# Refining a nanobody against a tail-specific protease

The starting design is a 113-residue nanobody directed at a tail-specific protease domain-containing protein from an unclassified Brevundimonas. All structures and binding outcomes here are computed, not measured.

Target sequence: MAANAGVRDVRLLDPSIGYLRLSAFYAPDQAEPKLRAALLLLQDARGLILDLRQNGGGDADTANLLLSSLIDPKTTSVQSIETRSGLTPQALSTTSLPRFPSDRPVVVLVDRRTGSAAEFLAYSLQHEKRAIVIGSRTGGAAHMIGEPTRLPHSLSITIPNGRPVNHKTGGDWERLGVTPDQNGGDDPLHVARRWIETQDALGQGAR

Starting nanobody: QVQLVESGGGLVQPGRSLRLSCAASGYNLYIYPIAWYRQAPGKQRELVASINSVGRTNYADSVKGRFTISRDNGKNTVYLQMNSLKPEDTAVYYCNVRNSDYWGQGTQVTVSS

Numbering runs sequentially along each chain, without an antibody scheme. Every residue mentioned above 100 is the target's; the rest are the binder's.

The nanobody sits against the target's C-terminal helix and its trailing loop. CDR1 meets helix residues Trp195, Thr198 and Gln199. CDR2 spans from the Asp103–Pro105 loop across the helix to Leu202 and Gly203, and CDR3 also reaches Leu202. Each mutant is built from and compared with the template, the best design so far.

## 1. p.Arg98Tyr

Arg98 in CDR3 rests against target Leu202. The model predicts improved binding for p.Arg98Tyr, and this mutant becomes the template. Tyr98 lies against Thr198 and Ala201, whose methyl groups may suit an aromatic ring.

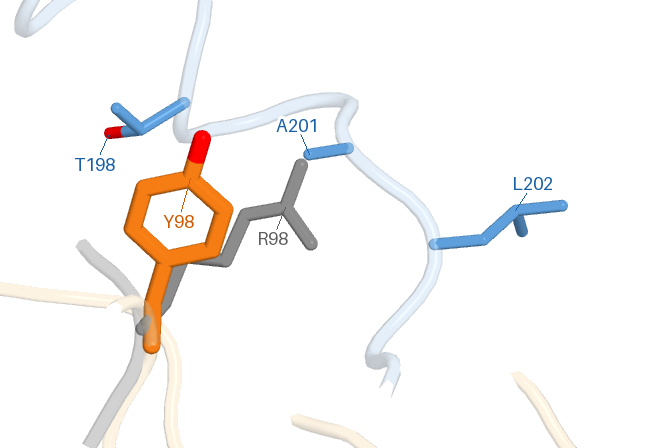
The p.Arg98Tyr site, with the old side chain gray, the new one orange, and target Thr198, Ala201 and Leu202 blue. Throughout, dashed lines are the polar contacts of just the one model drawn; the discussion ignores those that don't recur across predictions.

## 2. p.Tyr30Trp and p.Asn58Tyr

Tyr30 in CDR1 touches target Lys129 and Ile132, while Asn58 in CDR2 has no consistent partner in this template. So here's the deal with this mutant: it is predicted to bind better, and both mutations stay.

Trp30 keeps the same neighbours, Tyr58 reaches Gly203, and the Ile31 backbone gains a hydrogen bond to Gln199. Larger aromatic side chains may bury more surface, though neither mutation can be credited alone.

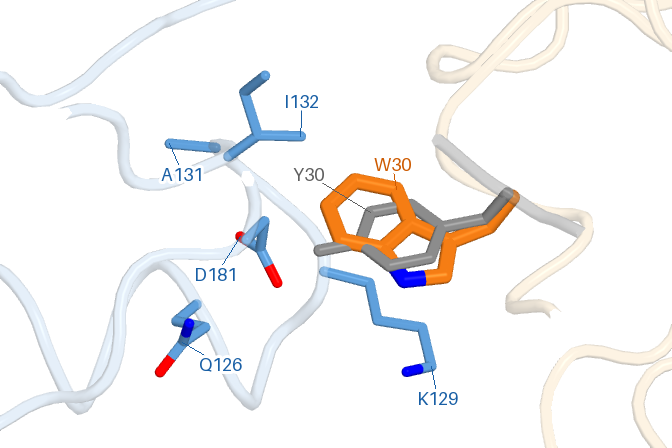
The p.Tyr30Trp site beside target Lys129, Ala131 and Ile132.

## 3. p.Ile31Leu and p.Val54Ile

Ile31 in CDR1 nestles among target Ile132, Asp181 and Trp195; Val54 in CDR2 covers Asp103, Arg104 and Pro105. The mutations render the nanobody a weaker predicted binder, so the template stands.

Ile54 keeps valine's contacts, but Leu31 loses the packing against Ile132 and Trp195 and the backbone bond to Gln199. Isoleucine's branching may fit position 31 better.

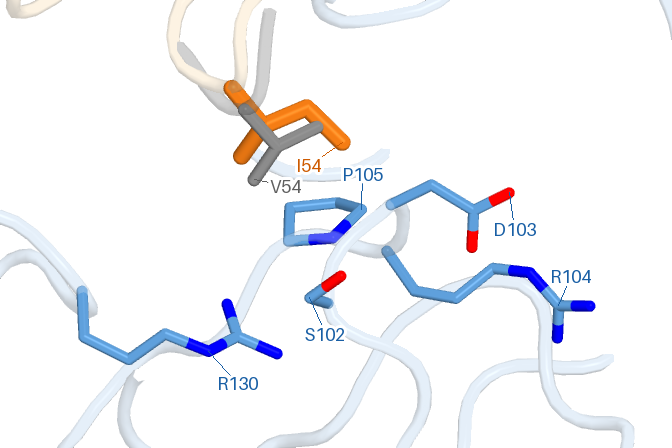
The p.Val54Ile site against target Asp103, Arg104 and Pro105.

## 4. p.Ser50Asn and p.Ser53Gly

In CDR2, Ser50 touches target Leu202, while Ser53 meets Trp195 and hydrogen-bonds to Gln199. The model reports greatly impaired binding, and the pair is dropped.

Asn50 adds a bond to the Gly203 backbone, but Gly53 retains only its backbone bond to Gln199. Losing the Ser53 hydroxyl, loosening the loop or crowding position 50 could each contribute.

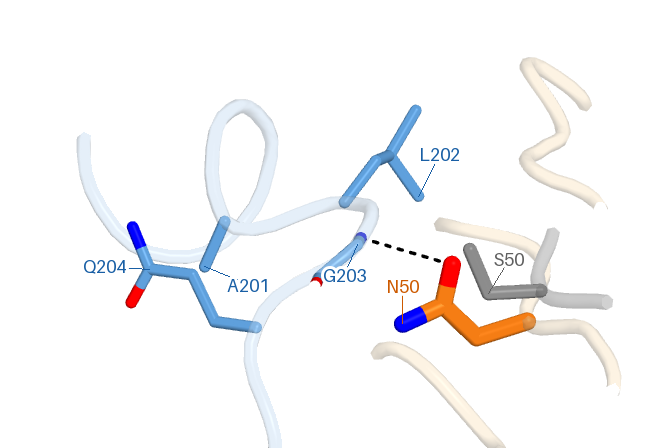
The p.Ser50Asn site near target Leu202 and Gly203.

## 5. p.Ser50Tyr and p.Tyr58His

Ser50 and Tyr58 lie against target Leu202 and Gly203, respectively. This mutant is expected to bind far worse and is set aside.

Tyr50 adds a bond to the Gln199 backbone and touches Gly203, but His58 finds no lasting partner, and binder Tyr32 and Pro33 lose Thr198. A bulky ring at position 50 may lever CDR1 away from the helix.

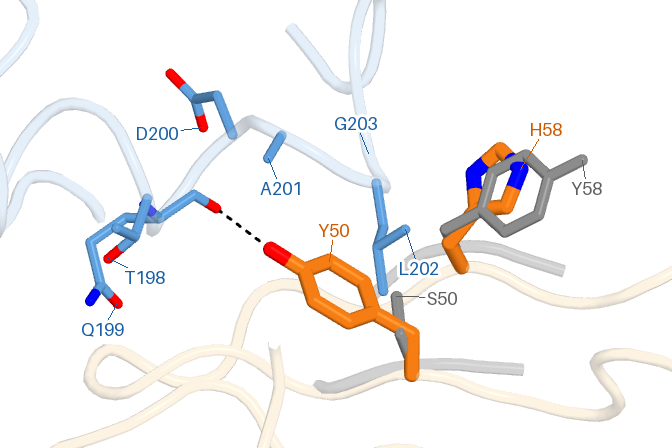
Mutations p.Ser50Tyr and p.Tyr58His along target Thr198 through Gly203.

## 6. p.Pro33Val and p.Tyr98Lys

Pro33 in CDR1 touches target Thr198, Gln199 and Leu202; Tyr98 touches Thr198, Ala201 and Leu202. The mutations make the binder more potent in the prediction, and both enter the template.

Val33 contacts only Gln199, while Lys98 lies along Ala201 and Leu202 and hydrogen-bonds to the backbones of Ala201, Gly203 and Ala206. Framework Leu47 gains Gly203 and Gln204, although Tyr32 largely disengages. Lysine's amino group plausibly suits the exposed carbonyls beyond the helix, but its effect cannot be separated from valine's.

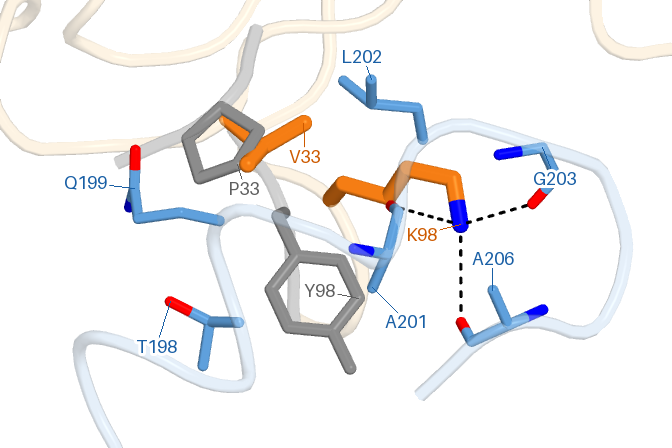
Mutations p.Tyr98Lys and p.Pro33Val with target Gln199, Ala201, Leu202, Gly203 and Ala206.

## 7. p.Ile51Leu

Ile51 in CDR2 only grazes target Leu202. Modelled binding is essentially unaltered by p.Ile51Leu, so the template keeps isoleucine. Leu51 is equally peripheral, which probably explains why this conservative swap matters little.

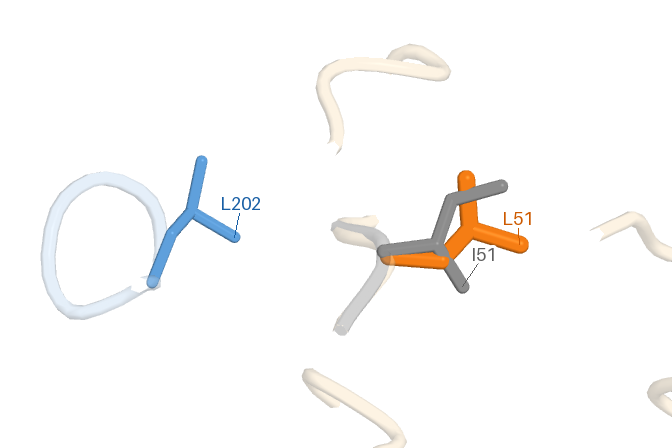
The p.Ile51Leu site near target Leu202.

## 8. p.Ser50Tyr and p.Ile51Phe

Ser50 now hydrogen-bonds to the backbone of target Leu202 as well as touching it, while Ile51 remains marginal. The predicted verdict on this mutant: it binds far worse, and is discarded.

The nanobody shifts, Tyr50 engages Ala201 instead, and Phe51 makes no persistent contact. The Ile31 bond to Gln199 also disappears. The added rings may be too large for the previous arrangement.

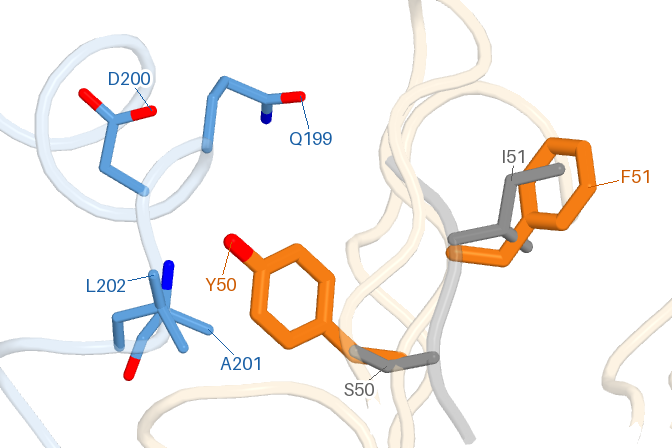
Mutations p.Ser50Tyr and p.Ile51Phe beside target Gln199 through Leu202.

## 9. p.Ser50Ile and p.Asn99Met

Ser50 and CDR3's Asn99 hydrogen-bond to the target backbone at Leu202 and Ala206, respectively. These replacements leave the binder far less potent in the model, and neither is kept.

Ile50 still touches Leu202, but both bonds vanish, and Lys98 loses Ala201. The likely lesson is that hydrophobic side chains cannot replace polar partners for exposed backbone.

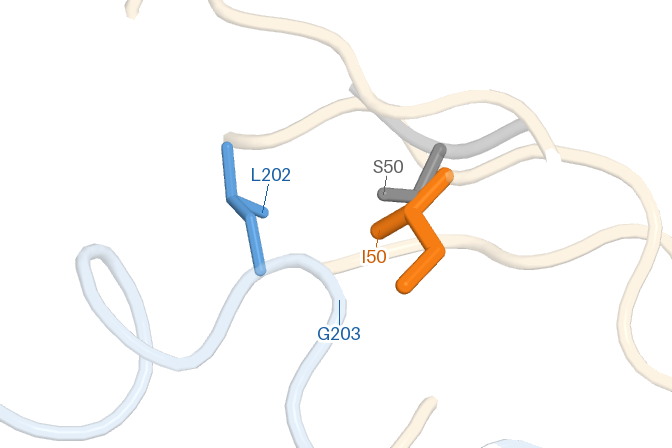
The p.Ser50Ile site with target Leu202 and Gly203.

## 10. p.Ile31Tyr and p.Val54Glu

The Ile31 side chain meets target Ile132, and Val54 covers Asp103 through Pro105. The model returns severely impaired binding, leaving the template unchanged.

Tyr31 adds contacts with Asp181 and Trp195, and Glu54 forms a salt bridge with Arg130, while Asn52 loses Leu202 and Ser53 loses Trp195. These contacts do not readily explain so large a drop.

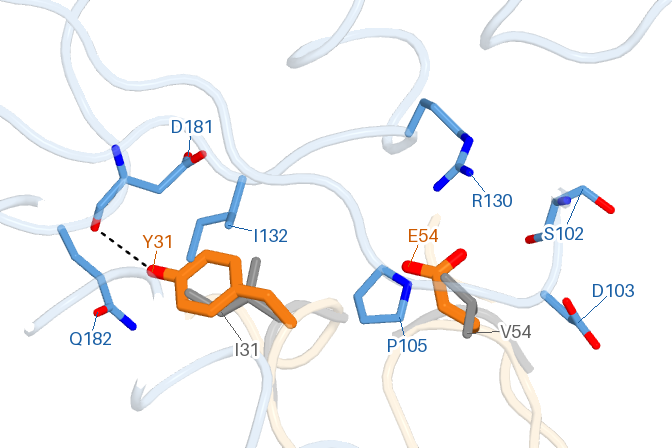
Mutations p.Ile31Tyr and p.Val54Glu among target Asp103, Pro105, Arg130, Ile132 and Asp181.

## 11. p.Tyr32Arg and p.Lys98Arg

Tyr32 in CDR1 brushes target Gln182, while Lys98 holds the loop beyond the helix. This mutant is predicted to bind worse and is not adopted.

Arg32 hardly reaches Gln199. Arg98 bonds to the backbones of Leu202, Gly203 and Ala206 but lacks lysine's packing, and Asn99 loses its bond. Despite the shared charge, arginine's broader tip may fit less well.

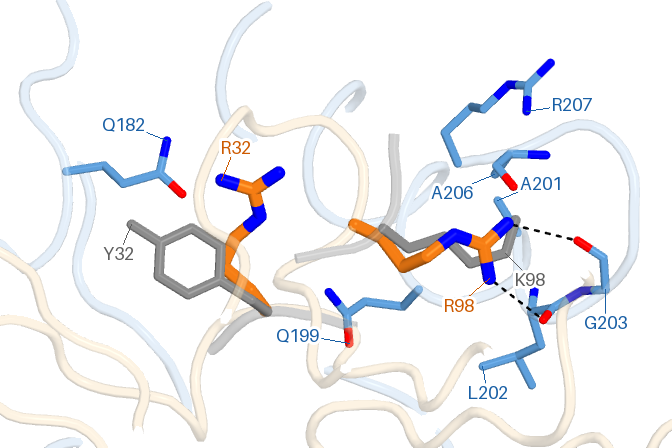
Mutations p.Lys98Arg and p.Tyr32Arg with target Gln182, Gln199, Leu202, Gly203 and Ala206.

## 12. p.Tyr32Thr and p.Asn99Arg

Tyr32 sits at the fringe near target Gln182, and Asn99 bonds to the Ala206 backbone. The mutations lower predicted potency, so the template holds.

Thr32 merely skims Gln199. Arg99 gives up the bond and approaches target Arg194, while Lys98 loses its packing. Repulsion between the positive charges may contribute.

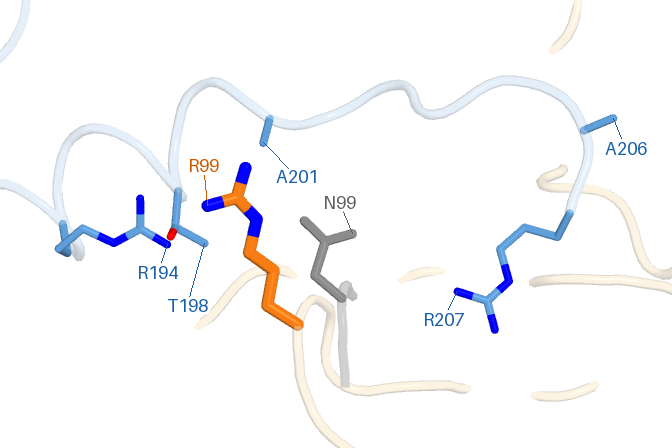
The p.Asn99Arg site with target Arg194, Ala206 and Arg207.

## 13. p.Val33Ser and p.Asn99Asp

Val33 leans on target Gln199, with Asn99 again bonded to Ala206. Model output shows sharply impaired binding, and the pair is rejected.

Ser33 bonds to the Thr198 backbone but loses valine's packing; Asp99 releases Ala206 and scarcely touches Thr198. Unlike asparagine, a charged aspartate side chain cannot donate a hydrogen bond, which may explain part of the loss.

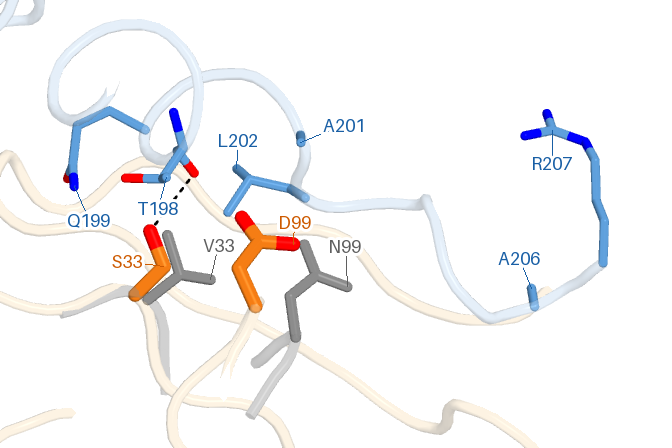
Mutations p.Val33Ser and p.Asn99Asp near target Thr198, Gln199 and Ala206.

## 14. p.Ser50Tyr and p.Arg56His

Ser50 bonds to target Leu202, while Arg56 in CDR2 contacts Asp103 and forms a salt bridge with Asp200. Here the prediction is much weaker binding, so neither mutation stays.

His56 keeps Asp103 but loses the salt bridge. Tyr50 touches Leu202 without bonding, and Leu47 leaves Gly203 and Gln204. Crowding and lost charge pairing are both plausible causes.

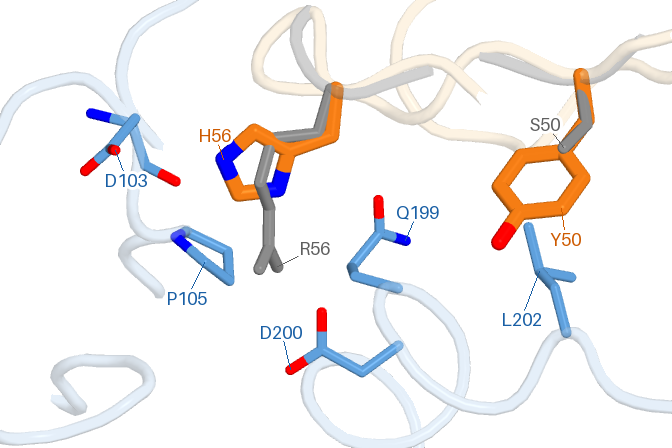
Mutations p.Arg56His and p.Ser50Tyr with target Asp103, Asp200 and Leu202.

## 15. p.Ser50Leu and p.Ser53Val

Ser50 and Ser53 hydrogen-bond to target Leu202 and Gln199, respectively. The mutations render the binder far less potent in the computation, and the template is retained.

Both new side chains touch the target, but the hydroxyl bonds are gone, as are the Leu47 contacts with Gly203 and Gln204. Extra hydrophobic bulk apparently does not compensate.

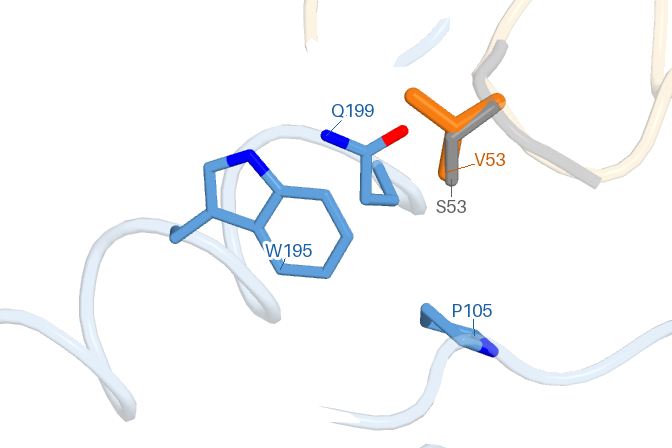
The p.Ser53Val site among target Pro105, Trp195 and Gln199.

## The resulting design

Mutant 6 is the best overall, with far better predicted binding than the start and a confidently modelled interface. It carries p.Tyr30Trp, p.Pro33Val, p.Asn58Tyr and p.Arg98Lys.

Final nanobody: QVQLVESGGGLVQPGRSLRLSCAASGYNLWIYVIAWYRQAPGKQRELVASINSVGRTYYADSVKGRFTISRDNGKNTVYLQMNSLKPEDTAVYYCNVKNSDYWGQGTQVTVSS

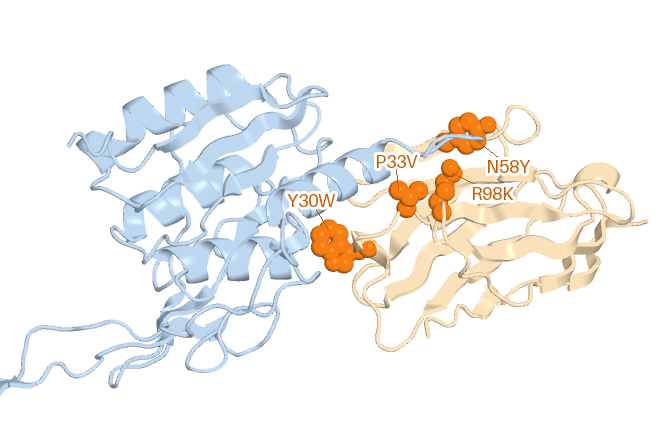
The final complex, with the target pale blue, the binder pale orange, and side chains that differ from the start as orange spheres.

## What this target wants

The predictions favor hydrogen-bond donors facing the backbone beyond the target's helix, supplied by binder Ser50, Lys98 and Asn99. On the helix, Asn52 and Ser53 bond to Gln199, Val33 rests against it, and positive Arg56 pairs with Asp200. Around these, the favored design places aromatic Trp30 by Lys129 and Tyr58 by Gly203, with branched Ile31 against Ile132 and compact Val54 over Asp103–Pro105.

The clearest thing to avoid is enlarging Ser50: every mutant that does so has far worse predicted binding, although each carries a second mutation. With the same caveat, the predictions disfavor removing the Ser53 hydroxyl, making position 99 charged or hydrophobic, and replacing Ile31 and Val54, even when the replacements add contacts.